# Reshaping a nanobody against a HigA antitoxin

The surface this nanobody covers is part greasy and part acidic. It belongs to a HigA family addiction module antitoxin from Herbaspirillum, whose helices and loops present aromatic rings, a methionine and a proline alongside glutamates and an aspartate. The structures and effects described here all come from computer prediction, with nothing measured in the lab.

Target sequence: MNNILEEIHPGEILMEEFIEPMQLDRVQLAAHLGITATHLEDLVQGRAEITEEIARQLGAYFDIDPQFWWNLALNYADRVRKKATDHSVACSKTHRPGAMHASAVVPPLRDTPAV

Starting nanobody: EVQLQASGGGLVQAGGSLRLSCAASGRTSSIKAMAWFRQAPGKEREFVTAIMLSIGSASYTDSVKGRFTISRDNAKNTVYLEMNSLKPEDTAVYYCATLEEPLFRYIRNPGGYDYWGQGTQVTVSS

Predicted complex (target, then binder):
Amino acid sequence: MNNILEEIHPGEILMEEFIEPMQLDRVQLAAHLGITATHLEDLVQGRAEITEEIARQLGAYFDIDPQFWWNLALNYADRVRKKATDHSVACSKTHRPGAMHASAVVPPLRDTPAV
Amino acid sequence: EVQLQASGGGLVQAGGSLRLSCAASGRTSSIKAMAWFRQAPGKEREFVTAIMLSIGSASYTDSVKGRFTISRDNAKNTVYLEMNSLKPEDTAVYYCATLEEPLFRYIRNPGGYDYWGQGTQVTVSS
Repeated sequence: MNNILEEIHPGEILMEEFIEPMQLDRVQLAAHLGITATHLEDLVQGRAEITEEIARQLGAYFDIDPQFWWNLALNYADRVRKKATDHSVACSKTHRPGAMHASAVVPPLRDTPAV
Repeated sequence: EVQLQASGGGLVQAGGSLRLSCAASGRTSSIKAMAWFRQAPGKEREFVTAIMLSIGSASYTDSVKGRFTISRDNAKNTVYLEMNSLKPEDTAVYYCATLEEPLFRYIRNPGGYDYWGQGTQVTVSS
């Protein structure tokens, strides 16, 4: 429980901010994303990653910038990696891996899915 | 900067039907969802239903499921509430509201909405 609250998986955002409040049909959502219902369940349970293509499809479905989803996915992966690394290198306090990587290295999505 | 005009209320006998409409004007391109709330005398404003304008998916409070249907006409910037099998406890002023935020966690909370219509009275007699 406590670790989930500290590192919120993007699938939890999808469930709590979109699916559950709007009572969305998960079969229809999975079809829109081009994935199975089982894959969608894995996404919302934190067992699968939001890929770049899924981020684009989520943006189209919810009428928001796909970069929103892509940033969530990359920032989560970076925070999880940093947390594991900081345990082993805690004495190097001048290092700022999470903030530098999370914001500076998140590539913008290419404008190709509208094709 | 969004103005909402709700209409279609009236007096109807129990078991009857009404259709409400809410037309949005002004800067409507930023609206992500629209909702209906209702307020009976002496009660707090309560959530009835909401619709995502992008795909038409809707959420309903339990007491109206199967009886009420929200729909949208994006070309007219208008949402409709078809109310069937009306009951005396549906008597209230019905308000429409707009949401510009794409995160829907607070879709059922009046405080989450950006603009409100002036309401239309629905009265259901027994």

Numbering runs sequentially along each chain, with no antibody scheme applied. The target's helices supply Glu16, Glu17, Phe18, Pro21, Met22, Tyr61, Phe62 and Phe68, and its loops add Gln23, Leu24, Asp63 and Ile64. The binder meets them with Lys32 in CDR1, Met52, Ser54, Ile55 and Ser59 in CDR2, and Pro102 through Arg105 plus Ile107 in CDR3.

Each variant is built on the best design so far, the working design, and compared with it.

## L103F and I107L

Checked in silico, L103F with I107L looks like a wash. In the binder's CDR3, Leu103 rests against the target's Glu17 and Phe18. The larger phenylalanine keeps Phe18, leaves Glu17 and reaches Ile64 and Phe68, while Leu107 covers Pro21 and Met22 as isoleucine did. Both changes may be neutral, or they may cancel. Neither is kept.

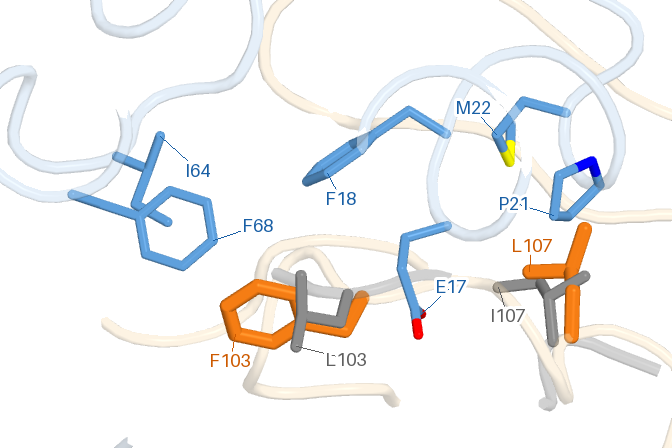
L103F and I107L beside the target's Glu17, Phe18, Pro21, Met22, Ile64 and Phe68, with old side chains in gray, new ones in orange and target residues in blue. Throughout, dashed lines are the polar contacts of just the one model drawn; only those that persist from model to model count as bonds in the text.

## S59T

The predicted affinity of the S59T variant comes out ahead. Ser59 in CDR2 touches the target's Met22 and hydrogen-bonds to the backbone of Pro21. Threonine stays against Met22 but bonds to Gln23 instead. A hydroxyl paired with a methyl group plausibly suits this spot, where a greasy side chain adjoins a polar one. S59T joins the working design.

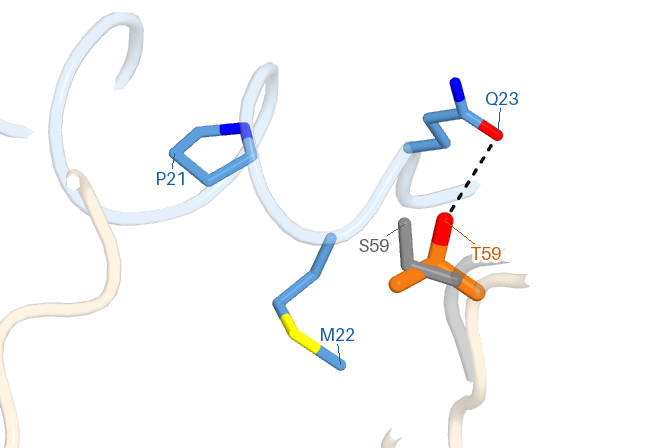
S59T with the target's Pro21, Met22 and Gln23.

## R105L

As far as binding goes, R105L is predicted to be highly detrimental. Arg105 in CDR3 forms salt bridges with the target's Glu16 and Glu17, and also lies along Glu17 and makes a backbone hydrogen bond with it. With leucine, no reliable complex emerges. The likely reason is that a neutral, greasy side chain cannot pair with these acids, and Arg105 stays.

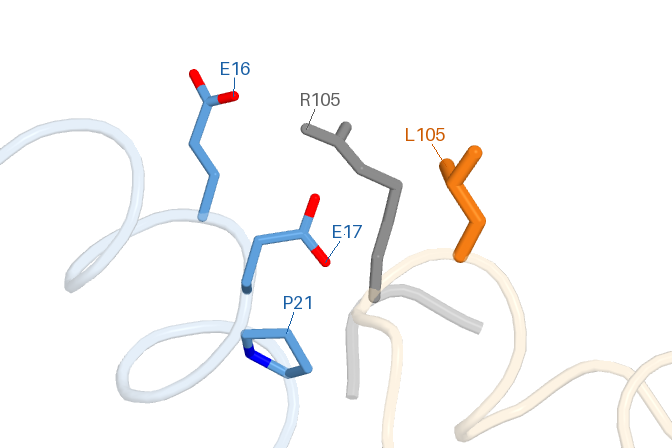
R105L overlaid on the earlier pose, near the target's Glu16, Glu17 and Pro21.

## S54T and A58F

Together, S54T and A58F are a large computed loss for binding. In CDR2, Ser54 hydrogen-bonds to the backbone of the target's Tyr61 and sits against Asp63, while Ala58 only grazes Met22. The variant has no dependable pose and is dropped. Both changes add bulk, so crowding is possible, but either could be responsible.

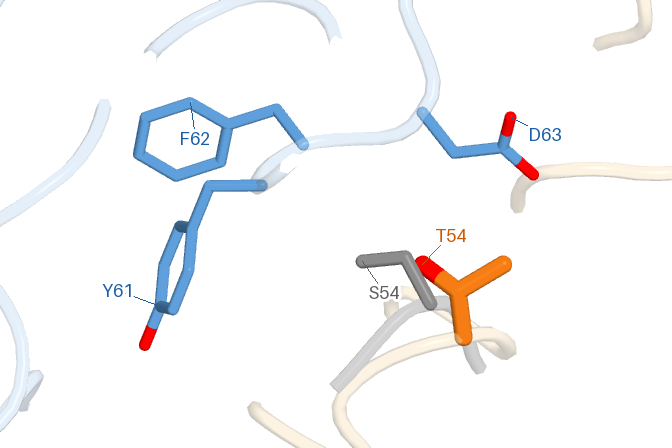
S54T with the target's Tyr61, Phe62 and Asp63.

## S54R

If S54R is made, the binder is expected to bind much worse. An arginine near the target's Asp63 might seem attractive, yet the prediction cannot settle on a complex. Serine's short reach to the Tyr61 backbone suggests a close fit with little room for a long side chain. Ser54 remains.

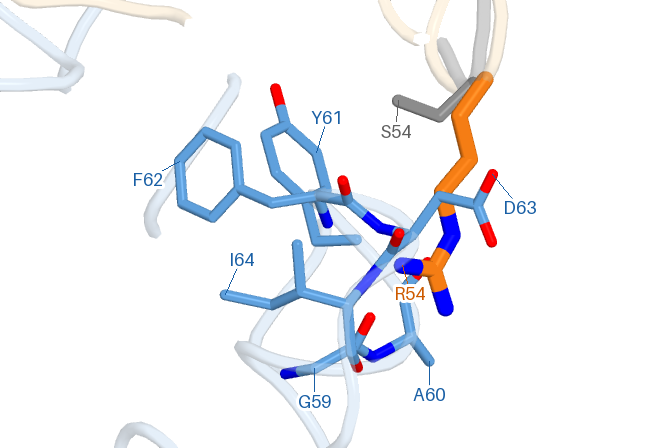
S54R overlaid on the earlier pose, beside the target's stretch from Gly59 to Ile64.

## I51L and R105K

Edited by I51L and R105K, the binder is predicted to bind less strongly. Lys105 still lies against the target's Glu17, with a backbone-to-backbone hydrogen bond, but the salt bridges to Glu16 and Glu17 disappear. In CDR2, position 51 loses its faint touch on the target's Met22, and so does the more firmly packed Met52 next door.

Lysine may lack the reach and forked tip that arginine uses here, though I51L could share the blame. The pair is set aside.

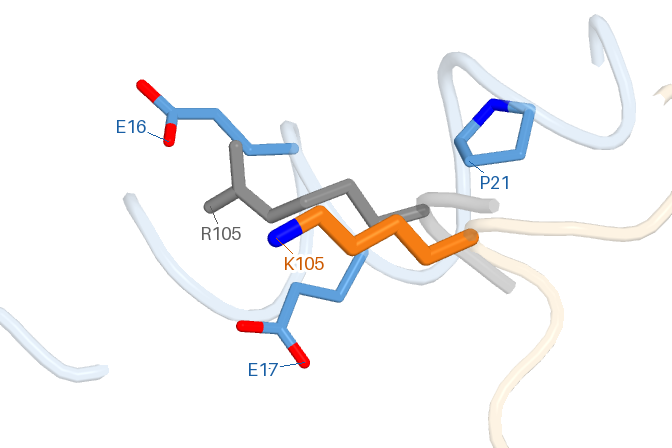
R105K with the target's Glu16, Glu17 and Pro21.

## K32P and T59S

In silico, K32P with T59S looks like a major downgrade. Lys32 in CDR1 holds the target's Asp63 through a salt bridge and a hydrogen bond to its backbone, and Thr59 meets Met22 and Gln23. The variant cannot be placed with confidence and is discarded.

T59S merely restores the starting serine, which did support a complex, so suspicion falls on K32P. Proline removes the charge and may also bend the loop.

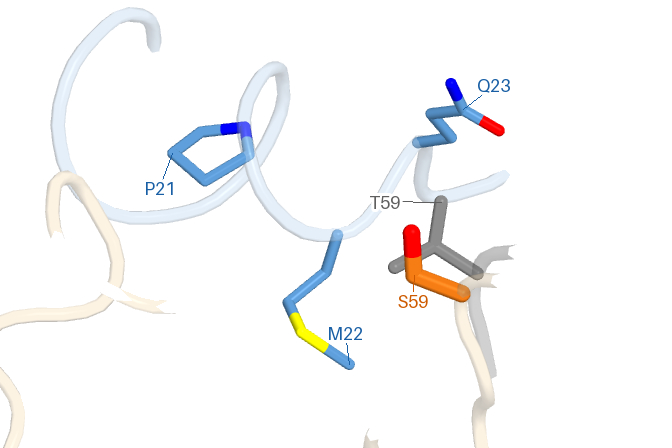
T59S with the target's Pro21, Met22 and Gln23.

## K32R and R108G

The modelled affinity of the K32R and R108G variant falls far behind. Arginine keeps the positive charge that Lys32 offers the target's Asp63, and Arg108 in CDR3 only brushes Pro21 and Gln23, yet no trustworthy pose results. The bulkier tip at 32 might fit poorly, or glycine might loosen CDR3. The variant cannot separate these explanations, and neither change is kept.

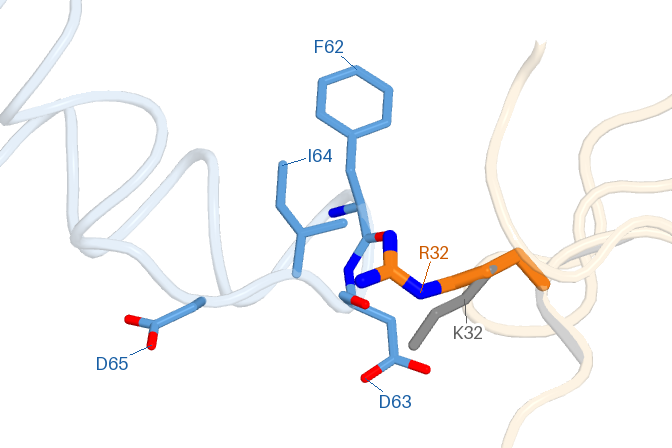
K32R overlaid on the earlier pose, near the target's Phe62, Asp63, Ile64 and Asp65.

## T59H and F104N

For binding, T59H with F104N is computed to be severely detrimental. Phe104 in CDR3 lies on the target's Phe18 and Met22 while its backbone bonds to that of Glu17. Asparagine puts a polar group on this greasy patch, and histidine puts a ring where the compact Thr59 meets Met22 and Gln23. Either could explain why the complex becomes uncertain, and both are dropped.

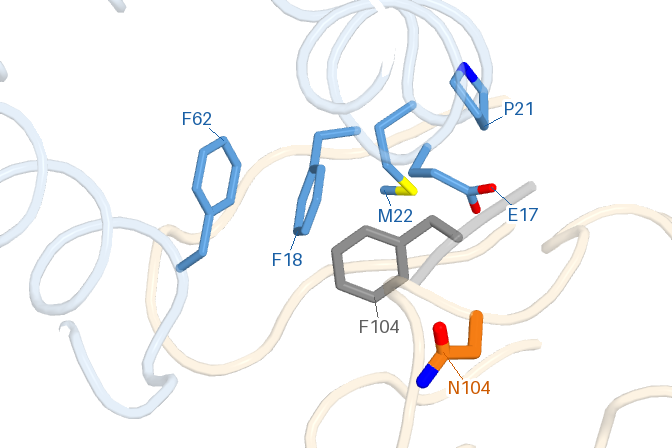
F104N overlaid on the earlier pose, among the target's Glu17, Phe18, Pro21, Met22 and Phe62.

## I51D

I51D is a steep predicted loss for binding, leaving no convincing pose. The binder's Ile51 hardly reaches the target's Met22, so direct contact does not account for this. In nanobodies this residue usually points inward at the base of CDR2, where a buried charge could distort the loop. Isoleucine stays.

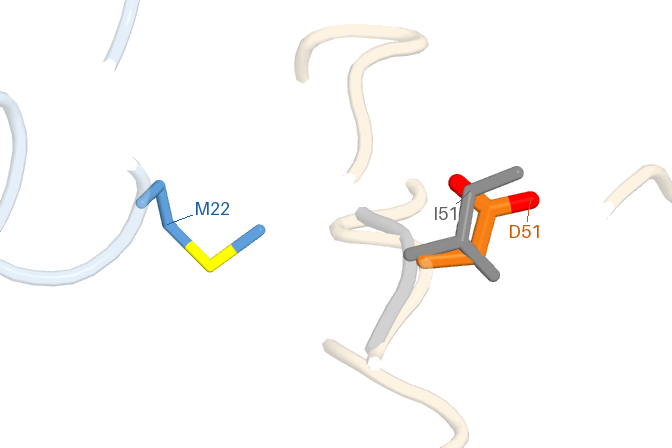
I51D overlaid on the earlier pose, with the target's Met22.

## R105T

With R105T made, the binder is expected to bind far worse. Threonine is polar, but it is short and uncharged, so it cannot replace the salt bridges to the target's Glu16 and Glu17, and the placement becomes unreliable. Alongside the leucine and lysine variants, this suggests that the site favors arginine's combination of charge and shape. Arg105 is retained.

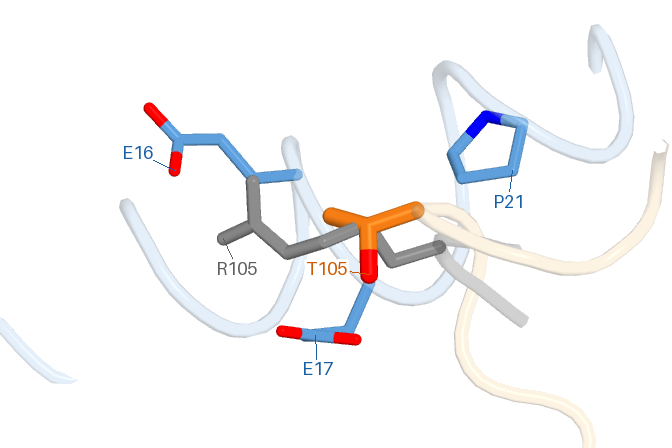
R105T overlaid on the earlier pose, near the target's Glu16, Glu17 and Pro21.

## I55R

A binder carrying I55R is predicted to bind much less strongly. Ile55 in CDR2 leans on the target's Tyr61, and with arginine the prediction finds no firm arrangement. A long, charged side chain may be hard to accommodate beside that ring, even on an otherwise acidic surface. The change is not kept.

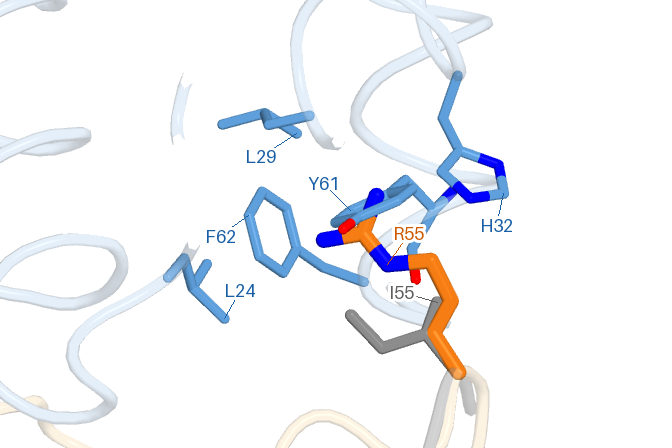
I55R overlaid on the earlier pose, near the target's Leu24, Leu29, His32, Tyr61 and Phe62.

## A58W and T59I

Checked by computation, A58W with T59I looks like a sharp downgrade. Tryptophan adds a very large ring system where the binder's Ala58 just skims the target's Met22. Isoleucine keeps the branching of Thr59 but lacks the hydroxyl that bonds to Gln23. With no credible pose to inspect, crowding and the lost bond both remain candidates, and the pair is dropped.

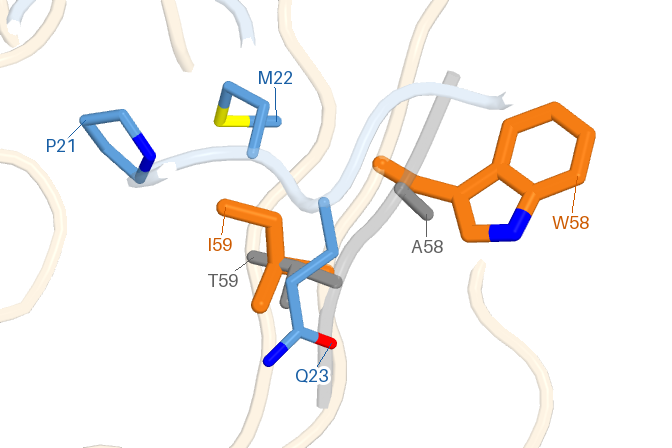
A58W and T59I overlaid on the earlier pose, with the target's Pro21, Met22 and Gln23.

## E101S

Set against the working design, E101S comes out ahead in predicted affinity. Neither glutamate nor serine at this CDR3 position makes lasting contact with the target, so the contacts offer no explanation. Removing a negative charge may ease the approach to an acidic surface, or it may help the loop settle. E101S is carried forward.

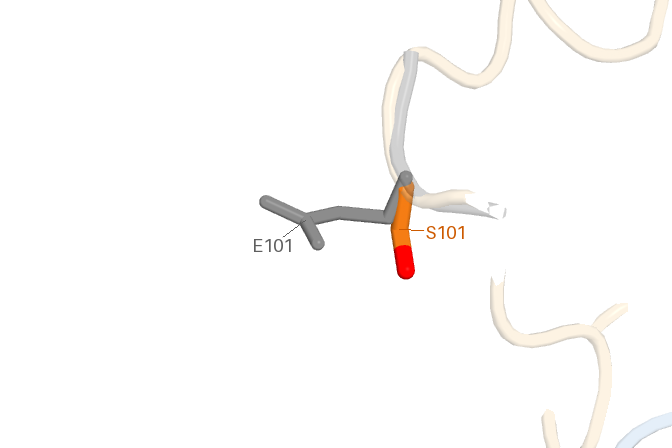
E101S, with no target residue close enough to be drawn.

## I55A and L103F

As far as binding goes, I55A with L103F is predicted to be beneficial. Ala55 still touches the target's Tyr61, and the binder's Met52 now packs on that residue while Ser57 hydrogen-bonds to it. Phe103 keeps the Glu17 and Phe18 contacts of leucine and extends to Ile64 and Phe68. Elsewhere in the binder, Lys32 gains packing against the target's Asp63, and Arg105 loses its backbone hydrogen bond with Glu17.

The smaller alanine may let CDR2 draw closer while phenylalanine covers more greasy surface. L103F gave no net gain alongside I107L, however, and neither change is tested alone, so the credit goes to the pair. Both enter the working design.

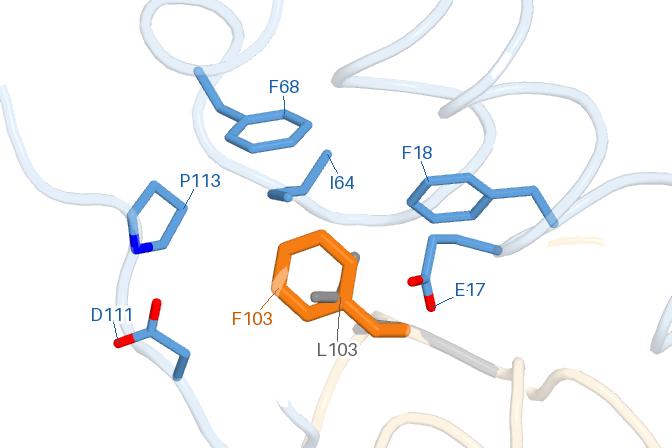
L103F with the old binder overlaid on the new pose, near the target's Glu17, Phe18, Ile64, Phe68, Asp111 and Pro113.

## F104L

F104L is binding-neutral in the prediction. Leucine preserves the packing on the target's Phe18 and Met22 and the backbone bond to Glu17, suggesting that greasy bulk matters more here than an aromatic ring. New hydrogen bonds link the binder's Thr59, Lys65 and Arg105 to the target's Met22, Gln23 and Glu17, respectively, but bring no net benefit. Phe104 stays.

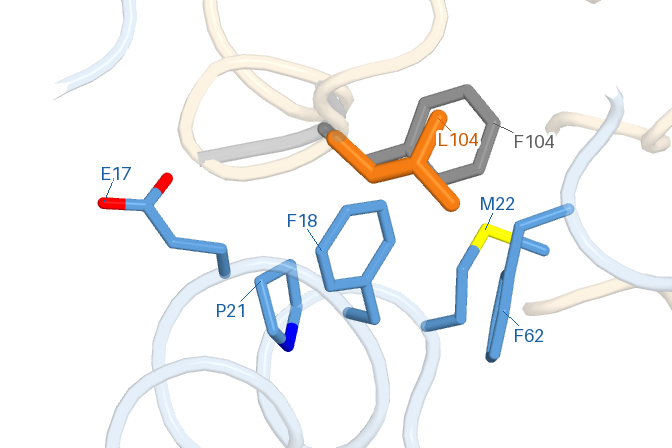
F104L with the target's Glu17, Phe18, Pro21, Met22 and Phe62.

## The resulting design

The best design carries I55A, S59T, E101S and L103F. Its interface is modelled with confidence, and it is predicted to bind far better than the starting nanobody.

Final sequence: EVQLQASGGGLVQAGGSLRLSCAASGRTSSIKAMAWFRQAPGKEREFVTAIMLSAGSATYTDSVKGRFTISRDNAKNTVYLEMNSLKPEDTAVYYCATLESPFFRYIRNPGGYDYWGQGTQVTVSS

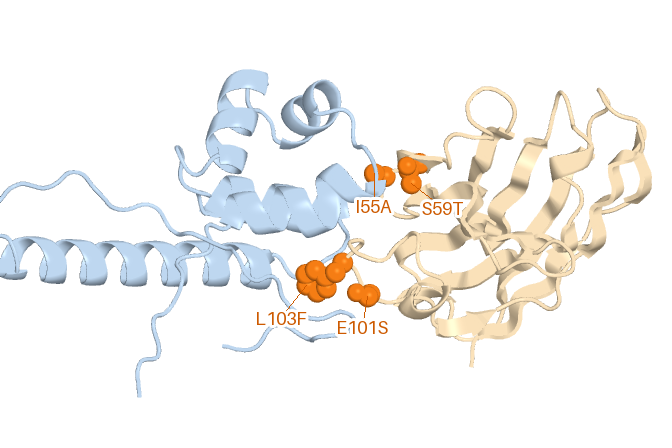
The whole complex, with the target in pale blue, the binder in pale orange and side chains that differ from the start as orange spheres.

## What this target wants

The predictions favor greasy side chains over the target's hydrophobic patch. The binder's Pro102 and Phe103 cover Ile64, with Phe103 also reaching Phe18 and Phe68. Phenylalanine or leucine at 104 covers Phe18 and Met22, Ile107 lies on Pro21 and Met22, and Met52 spans Met22, Tyr61 and Phe62.

At the acidic spots, they favor the binder's Arg105 against the target's Glu16 and Glu17, and Lys32 against Asp63. Arginine has the clearest support, since leucine and threonine in its place each bring a large predicted loss. Along the rest of CDR2, small residues fare best: Ser54, Ala55 and Ser57 around the target's Tyr61, and Thr59 beside Met22 and Gln23. Serine is preferred to glutamate at binder position 101, despite making no steady contact.

The predictions argue against arginine at binder positions 54 or 55, aspartate at 51 and proline at 32. Large rings at 58 and asparagine at 104 also warrant caution, although they appear only alongside other changes.